The target was a DUF2750 domain-containing protein.

Target sequence: MKINIQEIENVSKLNPFDRYNYFIKKLADFEIFYTLKNENDNYVISELENHQLFPIWNFKEFAELCLIDEWKNYKITELSLDDFQDEIIDLISNENYLLNVFPVGLKTGFVVDLEEFIHDLKEELDKY

Starting nanobody, numbered sequentially along the chain: QVQLVESGGGLVQAGGSLRLSCAASGFTFIVWRMEWYRQAPGKEREGVASISAGGHGTRYADSVKGRFTISRDNAKNTVYLQMNSLKPEDTAVYYCNVLDNTLDGYLYEYWGQGTQVTVSA

Co-folded model of the target and the binder:
């Protein structure tokens, strides 16, 4: 699945909530998203003081923009909506992670609870 | 700039109730999750309750489940903590908290000044 350079630039300039809305629409449409794994094949989790954040993107090209500094050697990992339901929901629930939706470079995406994310995704899926 | 202002604390006897409020400004309240924390004297600050932006998810510390209820009023930019069946071990300063990145795109954790809750035996 490919996205052109102009769309990358335009979407990357959106504020976090608008990128989140873009993400939800693209995930509902294409049913594929991306995250990161380290060299030990573990999901990459970033931390802020009292919270642990699970990063996700809707296209590989956006995740590539974040492979800098300490993230530069992480592996971009494609997941389906089936993978989300079968594995990722339980992982996030059990570890009490928040979702970091669509970070760009060193900047954070939209931070959202799993329950709200599922609600928003379900609403978007119901439009079809 | 993000501002959080707690109120509703006070002195109450064990078994009593209090309702805390947190008035929020300086960010788009309706799109962000909100949390309550507390800190008892000599102890580390601990999470008490959280509520998602749309109210579809709530979570509670085991020590307060069934006694405390978090809610939000998006029209008033306010989050609440209804505390029932209060115990002396609930004595603490209560803080509301938000994660927000609208300032410069970096995620920050913002805290209010806190409101004291004291539960006497």
């Amino acid at each position: 699945m490919k996205i052109n350079i102009q769309e990358i630039e335009n979407v990357s300039k959106l504020n976090p909530f608008d990128r989140y809305n873009y993400f939800i629409k693209k995930l509902a449409d294409f049913e594929i998203f991306y995250t990161l794994k380290n060299e030990n094949d573990n999901y990459v989790i970033s931390e802020l003081e009292n919270h642990q954040l699970f990063p996700i993107w809707n296209f590989k090209e956006f995740a590539e923009l974040c492979l800098i500094d300490e993230w530069k050697n992480y592996k971009i990992t494609e997941l389906s909506l089936d993978d989300f339901q079968d594995e990722i929901i339980d992982l996030i629930s059990n570890e009490n992670y928040l979702l970091n939706v669509f970070p760009v470079g060193l900047k954070t995406g939209f931070v959202v609870d799993l329950e709200e994310f599922i609600h928003d995704l379900k609403e978007e899926l119901d439009k079809y | 700039q993000v501002q959080l202002v707690e109120s509703g604390g006070g002195l109450v006897q064990a078994g009593g109730s209090l309702r805390l409020s947190c008035a929020a400004s300086g960010f788009t309240f309706i799109v962000w999750r909100m949390e309550w924390y507390r800190q008892a004297p000599g102890k580390e600050r601990e999470g008490v309750a959280s509520i998602s932006a749309g109210g579809h998810g709530t979570r509670y510390a085991d020590s307060v489940k069934g006694r405390f209820t978090i809610s939000r009023d998006n029209a008033k930019n306010t989050v609440y903590l209804q505390m029932n069946s209060l115990k002396p071990e609930d004595t603490a300063v209560y803080y509301c908290n938000v994660l927000d990145n609208t300032l410069d795109g970096y995620l920050y954790e913002y805290w209010g000044q806190g409101t004291q809750v004291t539960v006497s035996a």

All structures and changes in binding were computed, not measured.

## Mutant 1

A53I+N101Q was expected to reduce affinity. In the starting baseline, CDR2's Ala53 grazed target Glu116, while CDR3's Asn101 lay against target Pro16 and hydrogen-bonded to the backbone of Thr108 and Gly109. A longer amide may have suited those bonds poorly, but the mutant could not be placed reliably.

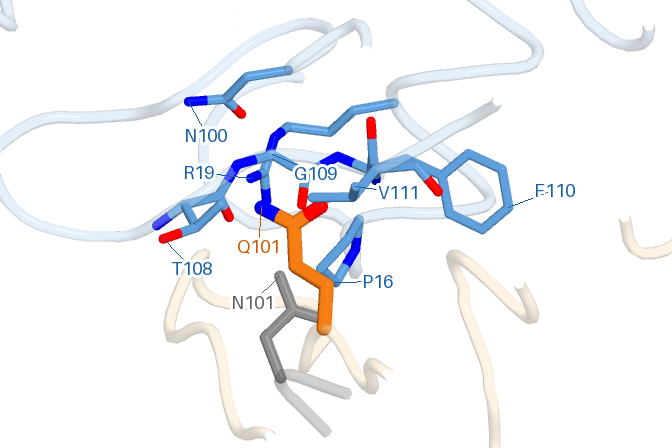
N101Q overlaid on the baseline pose near target Pro16, Thr108 and Gly109, with the old side chain gray, the new orange and target residues blue. Each close-up shows one of several predicted models, with close polar atoms joined by dashes; the description keeps to bonds found in a majority of the models.

## Mutant 2

With A53P+G54R, predicted affinity rose, and this mutant became the baseline. Arg54 kept glycine's backbone hydrogen bond to target Glu116 and added salt bridges to Glu116 and Asp120, plausibly complementing this acidic helix. Pro53 also packed against Glu116, so neither edit could take sole credit. Elsewhere, binder Gly55 gained a backbone bond to Glu116, while Trp32 lost its packing with target Phe110 and Val111.

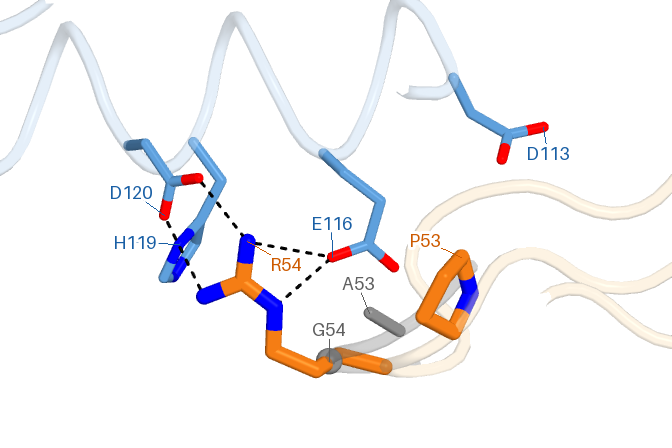
A53P+G54R beside target Glu116 and Asp120.

## Mutant 3

N101F+L103V+L107V was predicted to be severely damaging. In the new baseline, Asn101 rested on target Phe110 and Val111 and bonded to the Val111 backbone; Leu103 met target Asn15, and Leu107 met Leu48 and Val111. Phenylalanine lacks the bonding amide and valine has less reach than leucine, but no dependable model emerged to support either explanation.

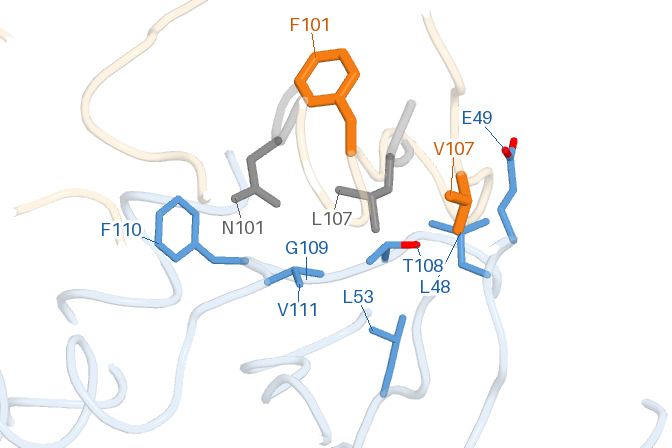
N101F+L107V overlaid on the baseline pose near target Leu48, Phe110 and Val111.

## Mutant 4

Predicted affinity fell steeply with L99Y+L103P. These CDR3 leucines had packed against target His51 and Asn15, respectively. Tyrosine may have crowded His51, or proline distorted the loop; the mutant's binding geometry remained uncertain.

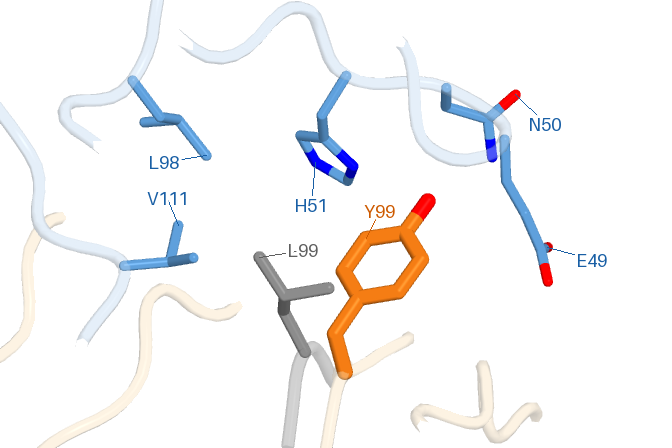
L99Y overlaid on the baseline pose near target His51 and Leu98.

## Mutant 5

S50A+D100E+E109Q was expected to enhance affinity, and all three edits were carried forward. Binder positions 50 and 100 made no persistent target contact before or after. Glu109 had hydrogen-bonded to target Asn50 and His51 but sat near the like-charged Glu49, whereas Gln109 only brushed these residues. Relief of repulsion may have outweighed the lost bonds, although that edit was not tested alone.

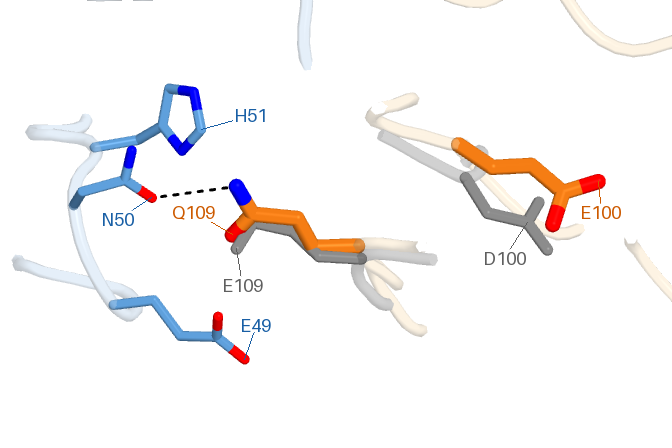
D100E+E109Q with target Glu49, Asn50 and His51.

## Mutant 6

R54K+Q109L lowered predicted affinity. Lys54 retained the salt bridge to target Asp120 but lost that to Glu116, while Leu109 set a nonpolar group against target Glu49. Arginine's broad guanidinium group may span neighbouring carboxylates better than lysine's amine, though either edit could have been responsible.

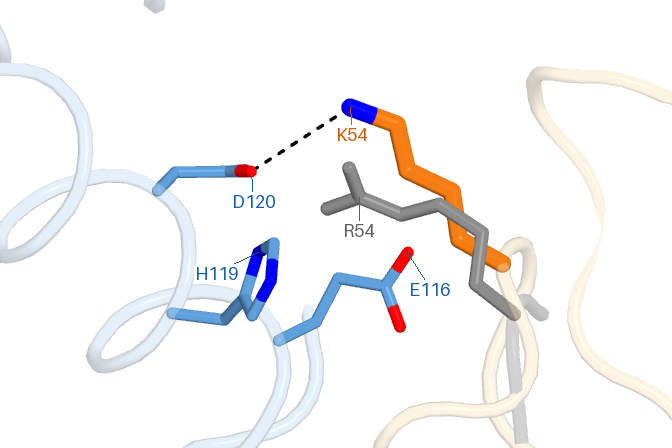
R54K beside target Glu116, His119 and Asp120.

## Mutant 7

V31N+T102L+L103S was expected to reduce affinity greatly. Val31 in CDR1 and Leu103 had packed against target Phe110 and Asn15, respectively, and their polar replacements hardly reached those partners. Leu102, like threonine, only skimmed target Pro16. Binder Asn101 also lost its packing, and Gly55 its bond to target Glu116, suggesting a disturbance beyond the edited sites.

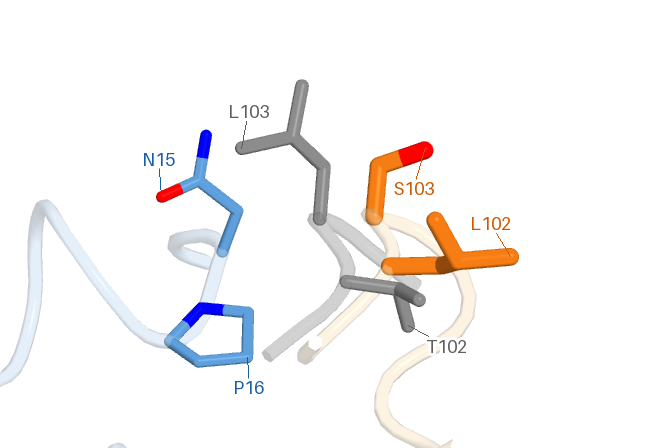
T102L+L103S beside target Asn15 and Pro16.

## Mutant 8

With F29S+R54G, predicted affinity fell. Ser29 gained contact with target Phe17, but Gly54 kept only the backbone bond to target Glu116, giving up arginine's packing and salt bridges. Since Pro53 remained, this suggested that the arginine mattered in its own right, although F29S clouded the comparison.

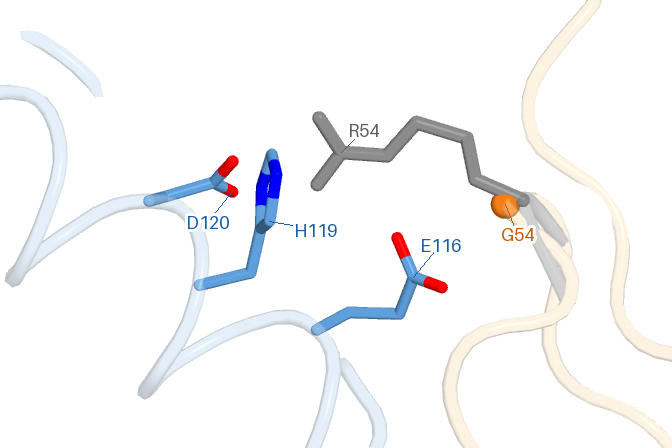
R54G beside target Glu116 and Asp120.

## Mutant 9

S52N+R54N+N101L was predicted to be highly damaging. Ser52 had fitted against target Asp113 and Glu116, hydrogen-bonding to the latter, and asparagine may have been too large there. The other edits removed Arg54's charge and the Asn101 amide that bonded to target Val111. No reliable pose was available to distinguish these possible costs.

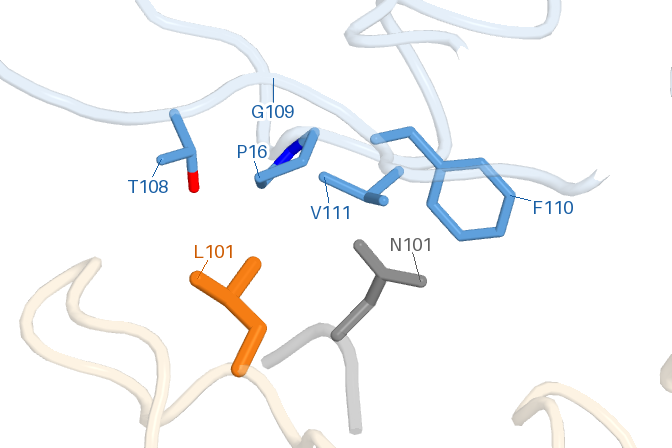
N101L overlaid on the baseline pose near target Phe110 and Val111.

## Mutant 10

R54D+N101F+L107Y brought a large fall in predicted affinity. The mutant could not be positioned with confidence. In the baseline arrangement, Asp54 would probably repel target Glu116 and Asp120, and the new aromatic rings might crowd target Val111, which Asn101 and Leu107 had both contacted.

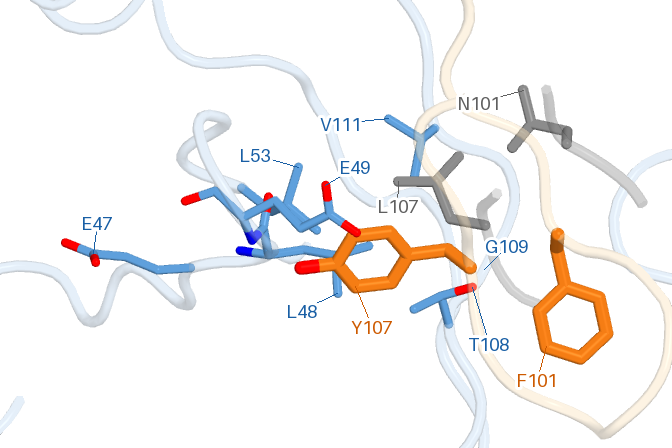
N101F+L107Y overlaid on the baseline pose near target Leu48 and Val111.

## Mutant 11

R54K+G55D was expected to reduce affinity sharply. Both original residues had bonded through their backbones to target Glu116. Aspartate would bring negative charge toward the acidic helix and restrict a flexible part of CDR2, perhaps compounding the loss of arginine, but the modelled complex was too uncertain to tell.

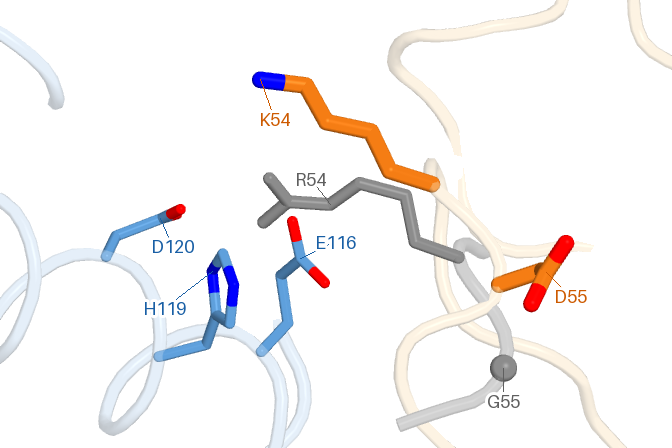
R54K+G55D with target Glu116, His119 and Asp120.

## Mutant 12

For P53Y+R54K+L107S, predicted affinity fell far below the baseline. Besides replacing arginine, the edits put a bulky ring where Pro53 had met target Glu116 and a small polar group where Leu107 had covered target Leu48 and Val111. Any of these could have hurt, and no trustworthy pose was found.

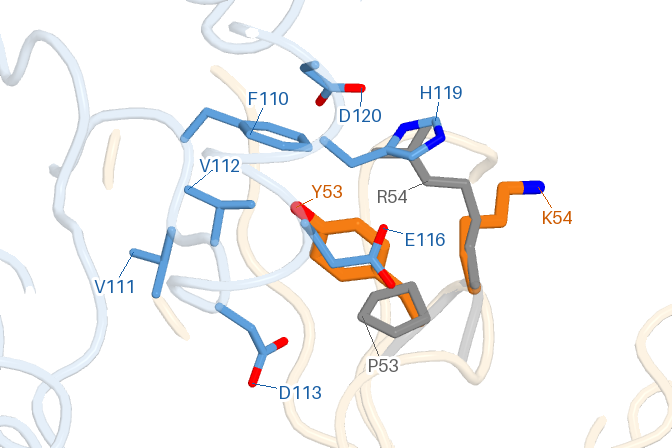
P53Y+R54K overlaid on the baseline pose near target Asp113, Glu116 and Asp120.

## Mutant 13

L103N+D104P+Y106K was predicted to be very damaging. Asn103 lost leucine's contact with target Asn15, Pro104 lost the backbone bond to target Lys107, and Lys106 lost tyrosine's packing against that same residue. Proline's constrained backbone, or repulsion between the lysines, may have loosened this stretch of CDR3.

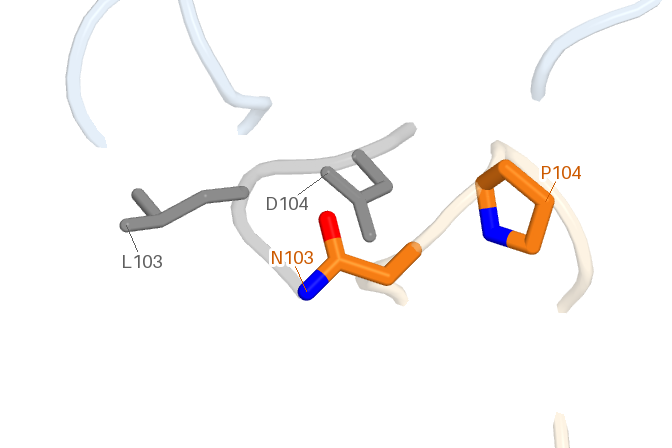
L103N+D104P, with the baseline overlaid on the new pose and no target residue near enough to draw.

## Mutant 14

L103D+Y108L was predicted to be advantageous and became the baseline. Asp103 only grazed target Asn15 and Pro16, and binder position 108 had no lasting target contact with either side chain. Binder Val31 and Tyr106 also lost their packing against target Phe110 and Lys107, respectively. The contacts did not explain the gain.

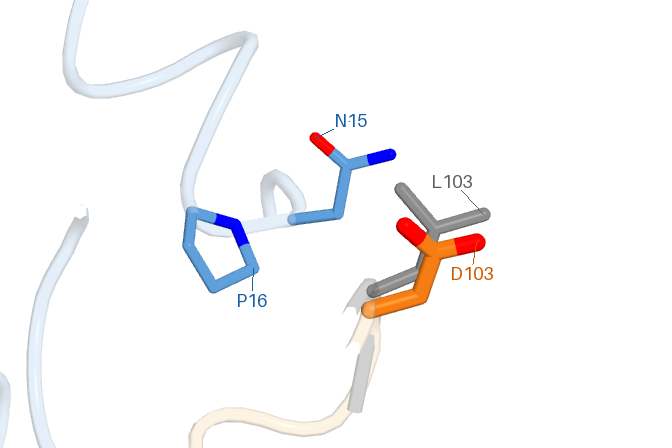
L103D beside target Asn15 and Pro16.

## Mutant 15

Predicted affinity dropped sharply with N101Y+Q109H. Tyr101 traded asparagine's contacts with target Phe110 and Val111 for Pro16 and the backbone of Thr108 and Gly109, while His109 added a hydrogen bond to target Glu49. However, binder Gly55 and His56 lost backbone bonds to target Glu116, and Gly105 its backbone pairing with Thr108. Accommodating the larger rings may have shifted the binder.

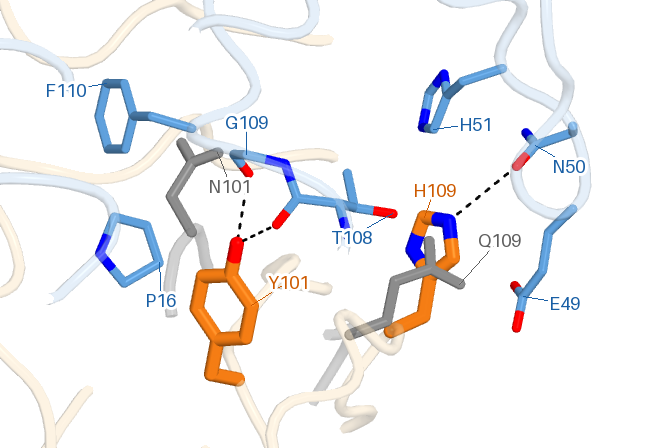
N101Y+Q109H near target Pro16, Glu49 and Thr108, with the baseline overlaid on the new pose.

## Mutant 16

D103G+G105I was expected to reduce affinity severely. Gly103, like aspartate, made only glancing contacts. Ile105 packed against target Lys107 and still bonded to Thr108, but lost glycine's backbone-to-backbone pairing with it. Binder Asp104 also lost its bond to Lys107, and Arg33 its packing against target Asp113. A branched side chain may have hindered the close approach of the main chains.

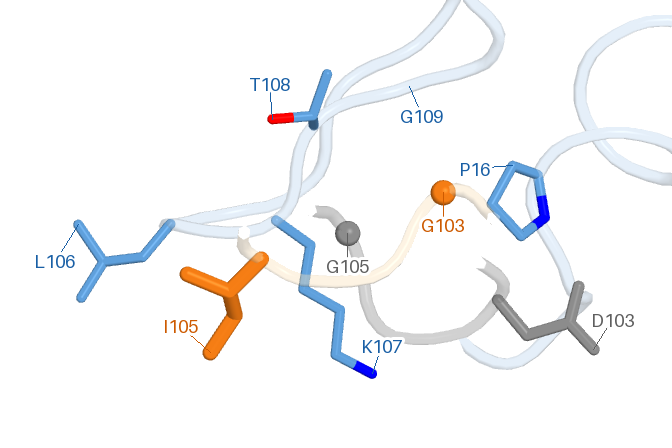
D103G+G105I near target Lys107 and Thr108, with the baseline overlaid on the new pose.

## Mutant 17

With R54Q+L107I, predicted affinity fell. Gln54 preserved the packing and backbone bond with target Glu116 but, being neutral, formed no salt bridges. Ile107 still met target Leu48 and Val111 and added Thr108, while binder Asp104 and Gly105 lost hydrogen bonding to target Lys107 and Thr108, the latter only in part. Either the missing charge or a displaced loop could have accounted for the decline.

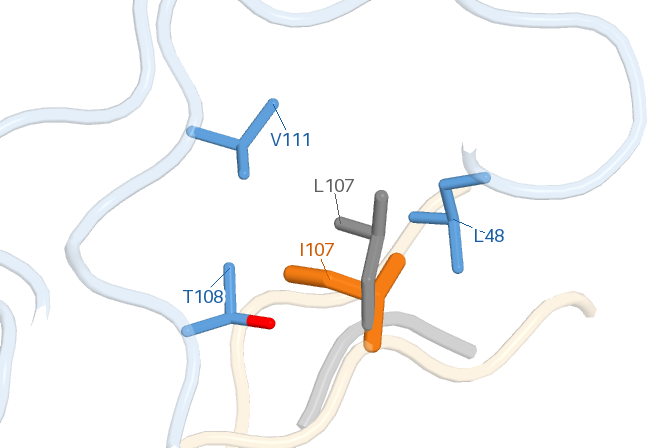
L107I beside target Leu48, Thr108 and Val111.

## What the predictions favored

The best design was mutant 14, carrying S50A+A53P+G54R+D100E+L103D+Y108L+E109Q. Its interface was modelled with confidence, and its predicted affinity was far above that of the starting nanobody.

Final sequence: QVQLVESGGGLVQAGGSLRLSCAASGFTFIVWRMEWYRQAPGKEREGVAAISPRGHGTRYADSVKGRFTISRDNAKNTVYLQMNSLKPEDTAVYYCNVLENTDDGYLLQYWGQGTQVTVSA

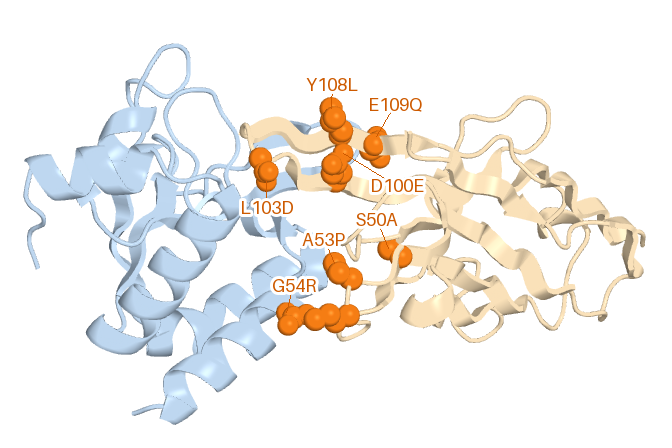
The final complex, with the target pale blue, the binder pale orange and side chains that differ from the start as orange spheres.

Against the target's acidic helix, the predictions favored a CDR2 with compact Ser52, Pro53 and Gly55 around target Glu116, and Arg54 bridging Glu116 and Asp120. The unedited Arg33 and Arg59 extended this charge pairing to target Asp113 and Glu115. In CDR3, they favored a small amide at 101 for the target's Val111 backbone, glycine at 105 for pairing with Thr108, leucines at 99 and 107 against target His51, Leu48 and Val111, and neutral glutamine at 109 beside target Glu49.

They disfavored mutants that replaced Arg54, Asn101 or Leu107, put an acid at binder position 54 or 55, added bulk at 99 or 105, or introduced proline at 103 or 104. Because every mutant combined edits, these preferences for individual positions remained inferences.